The target was the Arf-GAP domain of human Stromal membrane-associated protein 1: QLILSKLLREEDNKYCADCEAKGPRWASWNIGVFICIRCAGIHRNLGVHISRVKSVNLDQWTAEQIQCMQDMGNTKARLLYEANLPENFRRPQTDQAVEFFIRDKYEKKKYYDKNAIAI

The starting antibody Fv, with its heavy (HC) and light (LC) chains each numbered sequentially, was: VH: EVQLVQSGAEVKKPGSSVKVSCKASGGTFKKYSYSWVRQAPGQGLEWMGVIIPLIGKTNYAQKFQGRVTITADESTSTAYMELSSLRSEDTAVYYCARGSLLRPGSLAEYWGQGTLVTVSS VL: NFMLTQPHSVSESPGKTVTISCTRSSGDIEGLGVQWYQQRPGSAPTTVIYENNKRPSGVPDRFSGSIDSSSNSASLTISGLKTEDEADYYCQSGSRGFKDAVFGGGTKLTVL

Backbone model:
Amino acid sequence: QLILSKLLREEDNKYCADCEAKGPRWASWNIGVFICIRCAGIHRNLGVHISRVKSVNLDQWTAEQIQCMQDMGNTKARLLYEANLPENFRRPQTDQAVEFFIRDKYEKKKYYDKNAIAI
Amino acid sequence: EVQLVQSGAEVKKPGSSVKVSCKASGGTFKKYSYSWVRQAPGQGLEWMGVIIPLIGKTNYAQKFQGRVTITADESTSTAYMELSSLRSEDTAVYYCARGSLLRPGSLAEYWGQGTLVTVSS
Amino acid sequence: NFMLTQPHSVSESPGKTVTISCTRSSGDIEGLGVQWYQQRPGSAPTTVIYENNKRPSGVPDRFSGSIDSSSNSASLTISGLKTEDEADYYCQSGSRGFKDAVFGGGTKLTVL
């Protein structure tokens, strides 16, 4: 299906959910975010209980997986997972800083919206 | 084209409630924030709270916590603000404002025309 | 929990340039963003700058916004001043996650 291509044309999905690199081509389908290849590698290292990574173009997608992406997207995920970033936050740029940020964000849920009960 | 059209002026007695509506056009309703801001006569702008329909979340200024309720109806593209236990100092023009969800801290790209609420006995 | 500080008033002659400052007491003003609103007497506010330096459609390019990160401040600059620019101007910033929004006290611009 080309539903994923349509989602990627939406403004909120044009940049990696984690590092903001332009043109993400990977996804974590259980979290519902579009991510770049570097961040996808980091997500794979978190483990499948946290993040389930697919290539948008190279992997086969089930209807359930596509629906997860439609229901979430990068804007909604940022509202939930980045709700409590510190006031002086700067988006990390180096590989190591991005890895620490991704673990804090999804593994530790350090910045997760305290009022969102669902996981 | 974006428009925010608010309900008309109201005169209220102390102790009552008021509910002001804000009908939005332009864009996808749930992909924006909707804030309420008031301005007492001769005073500056005062933020009351926000609703983010995409995730069903509200945040209220501490001053209004417990008295203000902000809601949204996606089917009519309308945001609402209800202020209860009105006092004379609640006399103000009440504005709705639409902001972007793509940037933190954004409150308003567009404003409604304002709704005068007068609280007098 | 922060404040935005604006000058109470500024004045300048038609055709000249004026700059209105807005200093944020804590948190990075550039990353958290600043909006500027114009309010003429008896009218609703209108947005003249959003996201630090962007203009909504219909706002003339003589309105510009800038950030000075070293002083944690924003500026609204209006060039080619016109008498219709006489208004109150408010800066606004917020906290991450839409937790709150704060307005500056407002600046009354007089065009002589």

All structures and outcomes described here were computed, and none was measured.

## HC Pro104→Arg

With HC Pro104→Arg in CDR-H3, affinity for the target was predicted to hold steady. Neither proline nor arginine kept up a contact with the target, which probably explains why so different a side chain mattered so little. A few contacts changed elsewhere, and the starting design remained the reference, the best design so far.

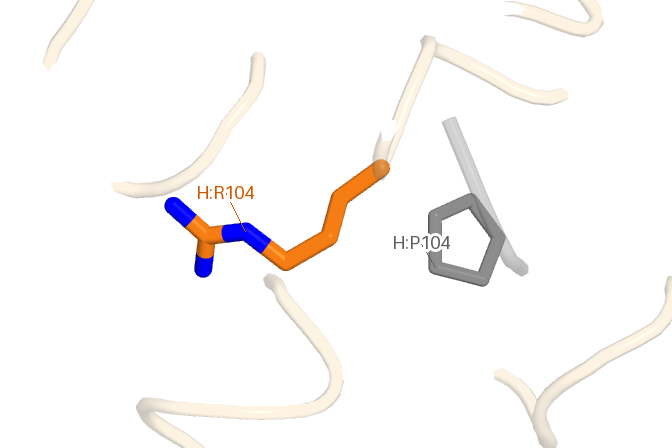
HC Pro104→Arg, with the old side chain gray and the new one orange; target residues, blue in the close-ups, are too distant to appear here. Throughout, dashed lines are the polar contacts of just the one model drawn; the text counts only contacts that most of the models share.

## HC Ile55→Gln

Edited by HC Ile55→Gln in CDR-H2, the binder was expected to bind less strongly. Isoleucine had rested against Lys76, Leu79 and Leu80 on a target helix, whereas glutamine reached only Leu79. Nearby, HC Lys57 lost its salt bridge to target Asp113. A polar amide was probably a poor match for this largely nonpolar patch, and the edit was not kept.

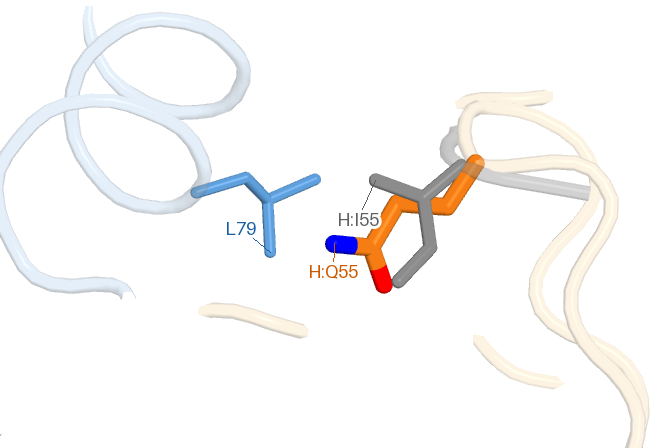
HC Ile55→Gln beside target Leu79, with the old binder superposed on the new pose.

## LC Lys99→Phe

LC Lys99→Phe, in CDR-L3, appeared to impair predicted binding severely. Lysine had formed a hydrogen bond with target Asn84, a loop residue, but the mutant could not be placed on the target with confidence. A phenyl ring cannot replace that bond and may have fitted badly in a polar setting, although the uncertain structure left the cause open. Lysine was retained.

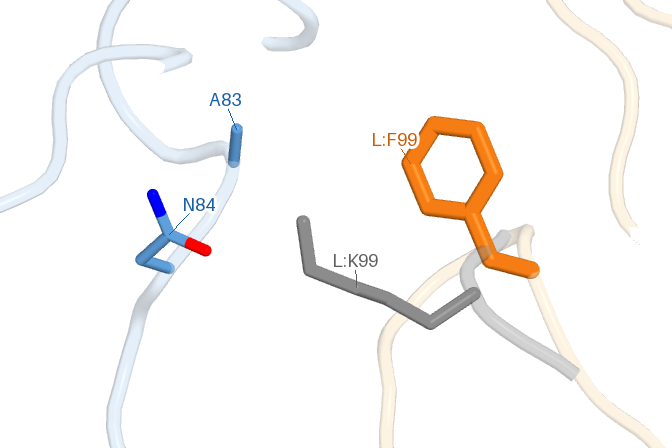
LC Lys99→Phe with target Ala83 and Asn84.

## LC Asp100→Arg

For the CDR-L3 mutant LC Asp100→Arg, computed binding was stronger than that of the reference. Neither residue touched the target consistently, and LC Leu32 lost its packing against target Glu87, so the contacts did not explain the gain. Exchanging a negative charge for a positive one may have suited the acidic residues of this target surface at longer range. The mutant became the reference.

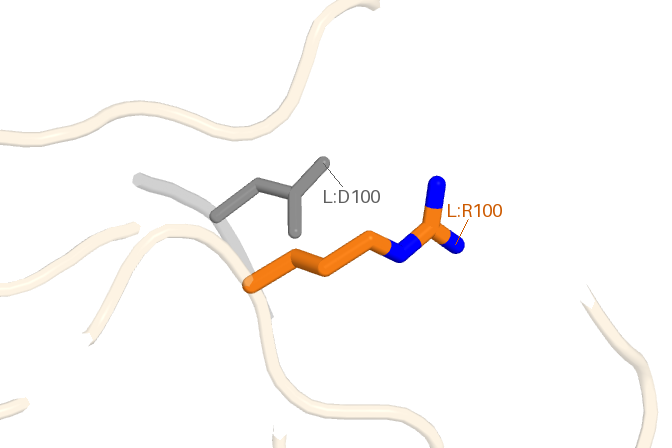
LC Asp100→Arg, with no target residue near enough to be drawn.

## LC Arg96→Phe

Introduced into CDR-L3, LC Arg96→Phe gave a slightly improved predicted affinity. Arginine had lain against Leu85, Glu87 and Phe89 in a target loop, making hydrogen bonds to the backbone of Pro86 and Phe89 and, through its own backbone, to Glu87. Phenylalanine gave up these bonds but extended the packing to target Pro86. LC Asp28 also gained a backbone hydrogen bond with target Glu87 and contact with Asn88 and Arg90. The fit of the ring against the loop seemed to offset the lost polar bonds, and the edit was carried forward.

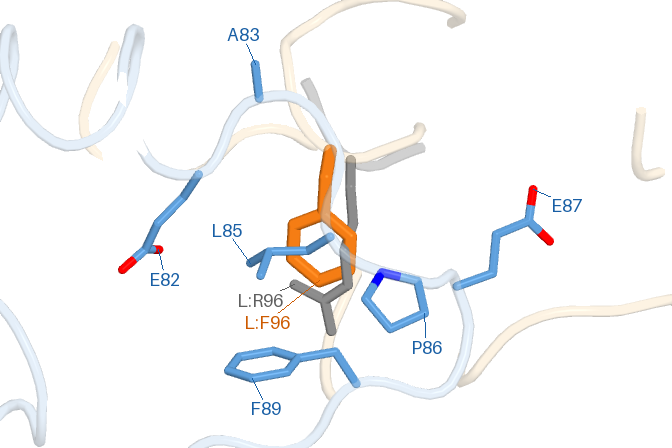
LC Arg96→Phe among target Leu85, Pro86, Glu87 and Phe89.

## LC Phe96→Trp

When the binder carried LC Phe96→Trp, its modelled affinity stayed about level. Tryptophan preserved the packing against target Leu85, Glu87 and Phe89, lost that against Pro86, and hydrogen-bonded to the backbone of Pro86 and Glu87. LC Asp28 lost its backbone bond with target Glu87, while LC Ser26 gained a hydrogen bond to that residue. The site apparently accepted a larger ring without net benefit, so the reference kept phenylalanine.

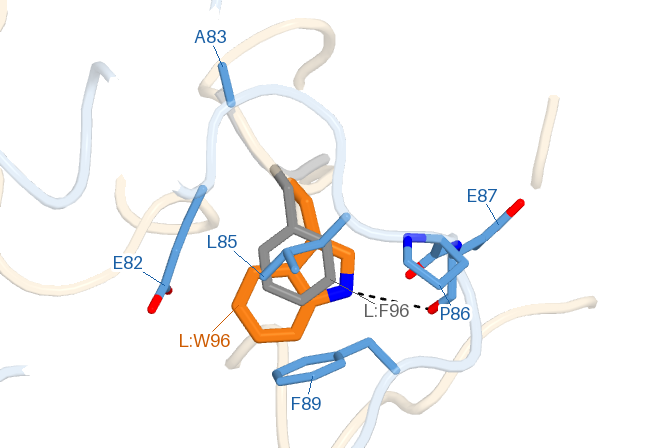
LC Phe96→Trp with target Leu85, Pro86, Glu87 and Phe89.

## LC Gly27→Ser

With the CDR-L1 edit LC Gly27→Ser, the binder was predicted to bind less strongly. Glycine had only grazed target Glu87 and Asn88, and serine made no lasting contact. The adjacent LC Asp28 lost its backbone bond with target Glu87 and its packing against Asn88 and Arg90, although LC Arg100 gained a salt bridge to target Glu87. Serine may have altered how this CDR lay against the target, and it was not adopted.

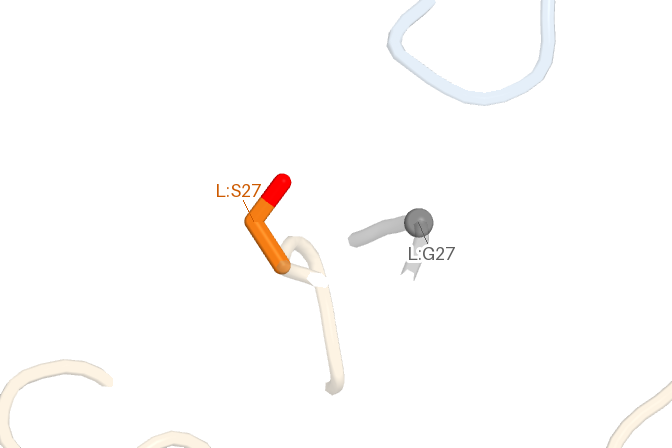
LC Gly27→Ser, with the old binder superposed on the new pose and no target residue within drawing range.

## LC Gly97→Met

LC Gly97→Met, in CDR-L3, appeared to weaken modelled binding. Glycine had made slight contact with target Glu82 and Ala83, whereas methionine pressed against Arg78, Leu79 and Ala83. The binder shifted, however, and LC Asp28 lost its backbone bond and packing with the target loop. The new side chain probably made room for itself at the expense of the wider interface. The reference was unchanged.

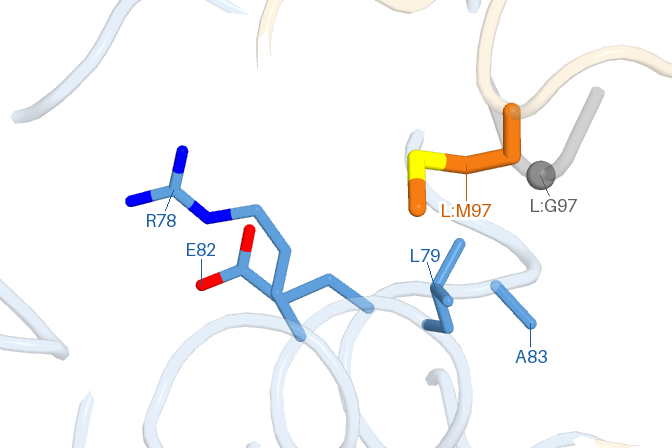
LC Gly97→Met beside target Arg78, Leu79, Glu82 and Ala83.

## LC Gly27→Asn

The LC Gly27→Asn mutant had predicted binding on par with that of the reference. Asparagine brushed target Glu87 but, unlike glycine, not Asn88. As with serine, LC Asp28 lost its backbone bond and packing while LC Arg100 gained a salt bridge, so those changes alone could not explain why serine fared worse. New packing of HC Ile55 on target Leu80 and HC Lys57 on target Asp113 may have compensated here. Glycine stayed in the reference.

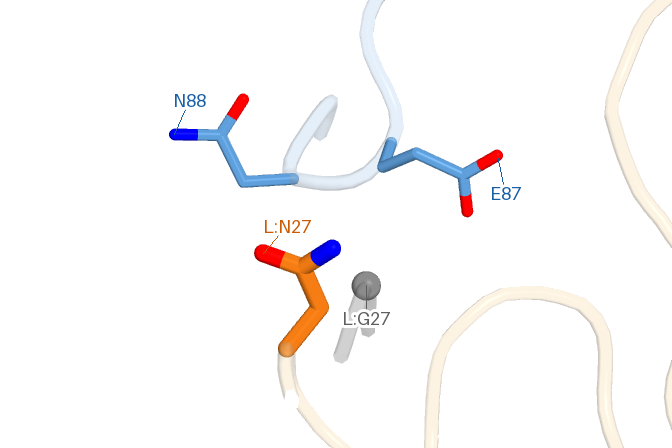
LC Gly27→Asn near target Glu87 and Asn88.

## LC Phe96→Ile

Once introduced, LC Phe96→Ile compromised the computed affinity. Isoleucine still touched target Leu85 and Glu87, and its backbone bonded to the latter, but it lacked the contacts of phenylalanine with Pro86 and Phe89. Arginine, phenylalanine and tryptophan had all reached target Phe89, suggesting that a short, branched side chain could not span this loop. The edit was discarded.

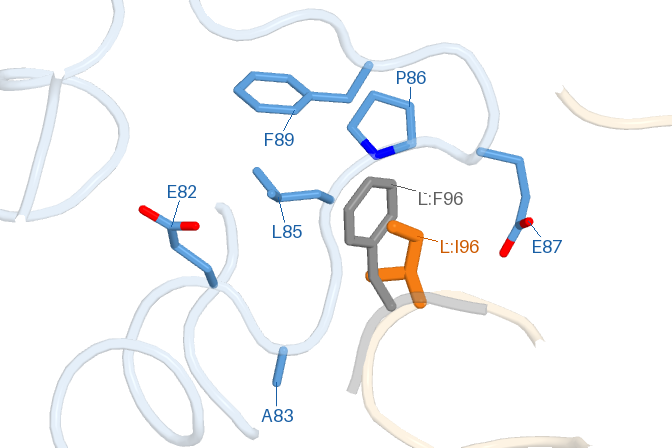
LC Phe96→Ile with target Leu85, Pro86, Glu87 and Phe89.

## LC Gly97→Val

With LC Gly97→Val, affinity was predicted to fall sharply. The light contact of glycine with target Glu82 and Ala83 gave way to a marginal one with Leu79, and the binder again shifted. HC Ile52 and Ile55 both came away from target Leu79, though some packing formed elsewhere. Together with the methionine mutant, this implied little room at the position, perhaps least for a side chain branching close to the backbone. Glycine was kept.

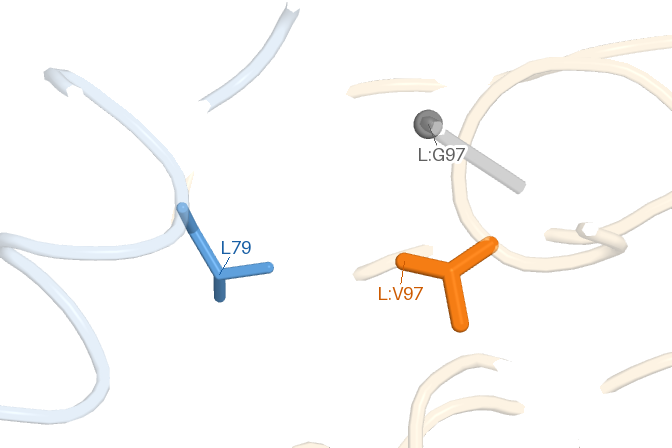
LC Gly97→Val near target Leu79, with the old binder superposed on the new pose.

## LC Leu32→Arg

After the edit LC Leu32→Arg in CDR-L1, the binder was expected to hold the target less strongly. In the reference, leucine lay against target Glu87; arginine instead hydrogen-bonded to the backbone of Glu87 and Phe89. LC Glu30 also lost a salt bridge with target Arg90. The new bonds may not have repaid the lost packing and the cost of removing water from a charged group. Leucine was retained.

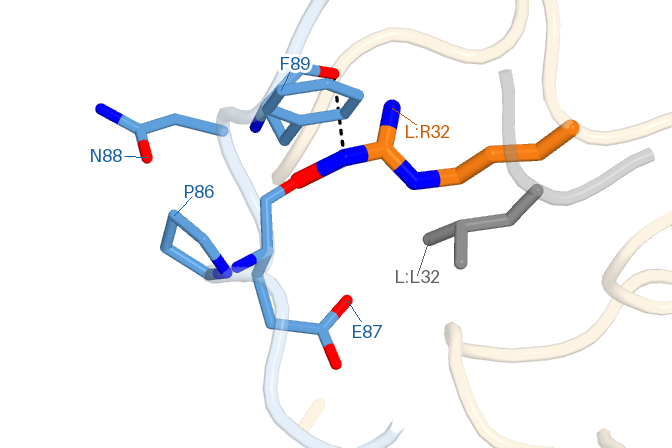
LC Leu32→Arg beside target Pro86, Glu87, Asn88 and Phe89.

## HC Ile55→Arg

HC Ile55→Arg appeared to impair computed binding greatly. Isoleucine contacted target Lys76 and Leu79 in the reference, but no reliable arrangement emerged for the mutant. Arginine would plausibly have put a long, positive side chain beside a lysine and a nonpolar surface. Like the glutamine result, this pointed to a hydrophobic preference, and the edit was dropped.

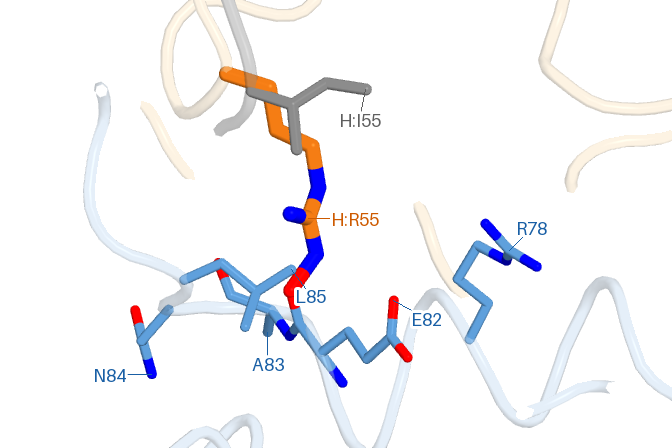
HC Ile55→Arg with target Arg78, Glu82, Ala83, Asn84 and Leu85, the old binder superposed on the new pose.

## HC Leu102→Thr

For HC Leu102→Thr, in CDR-H3, predicted binding was slightly stronger than that of the reference. Both residues sat against the helical target residues Glu11 and Asp12, but the smaller, polar threonine probably suited this acidic pair better. The neighbouring HC Leu101 traded contact with target Thr75 for Leu79, and its backbone gained a hydrogen bond to target Arg78. HC Ile52 lost contact with target Leu79, while HC Ile55 reached target Leu80. This mutant became the reference.

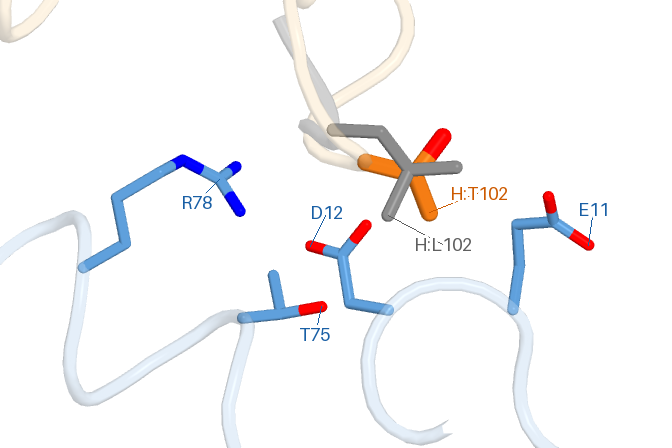
HC Leu102→Thr among target Glu11, Asp12, Thr75 and Arg78.

## HC Thr102→Pro

Placed in the binder, HC Thr102→Pro gave a lower predicted affinity. Proline left target Glu11 and Asp12 for Thr75, Arg78 and Leu79. The backbones of HC Leu101 and Arg103 lost their hydrogen bonds to target Arg78 and Asp12, respectively, and HC Arg103 came close to the like charge of target Arg78. The constrained proline backbone probably reshaped CDR-H3, and threonine was kept.

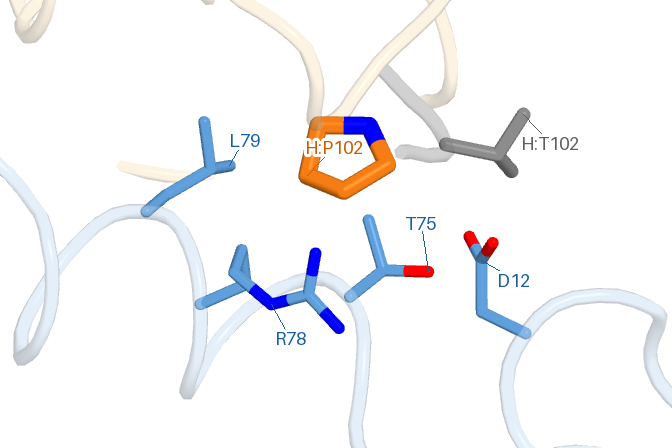
HC Thr102→Pro with target Asp12, Thr75, Arg78 and Leu79, the old binder superposed on the new pose.

## The resulting design

The best design combined LC Asp100→Arg, LC Arg96→Phe and HC Leu102→Thr. Its interface was modelled with confidence, and its predicted binding was far better than that of the starting design.

Its sequence was: VH: EVQLVQSGAEVKKPGSSVKVSCKASGGTFKKYSYSWVRQAPGQGLEWMGVIIPLIGKTNYAQKFQGRVTITADESTSTAYMELSSLRSEDTAVYYCARGSLTRPGSLAEYWGQGTLVTVSS VL: NFMLTQPHSVSESPGKTVTISCTRSSGDIEGLGVQWYQQRPGSAPTTVIYENNKRPSGVPDRFSGSIDSSSNSASLTISGLKTEDEADYYCQSGSFGFKRAVFGGGTKLTVL

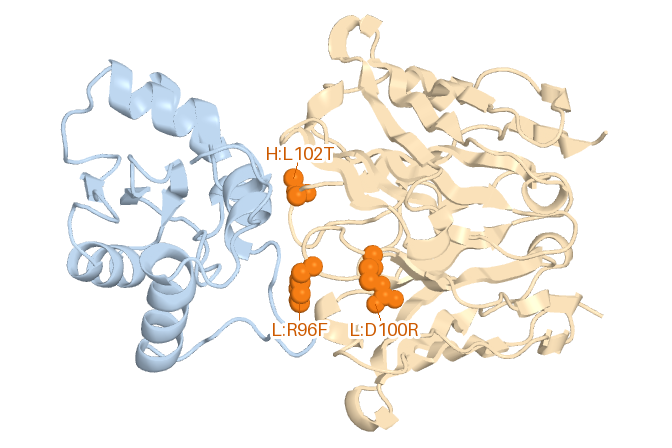
The whole final complex, with the target pale blue, the binder pale orange and the side chains that differ from the start as orange spheres.

The predictions favored hydrophobic cover of target Lys76, Leu79 and Leu80, supplied by HC Leu54, Ile55 and Leu101 and LC Phe98. Along the target loop from Leu85 to Arg90, they favored an aromatic ring at LC 96 and leucine at LC 32, accompanied by salt bridges from LC Arg24 and Asp28 to target Glu87 and Arg90. Beside target Glu11 and Asp12, a small polar threonine at HC 102 was slightly preferred, with HC Arg103 pairing with target Glu20. HC Lys57 and LC Lys99 both paired with target Asp113, and arginine was preferred to aspartate at LC 100 even without steady contact.

The predictions argued against polar or charged residues at HC 55, proline at HC 102, added bulk at LC Gly97, phenylalanine at LC 99, isoleucine at LC 96, arginine at LC 32 and serine at LC 27. Extra local packing was not favored where it displaced the binder as a whole.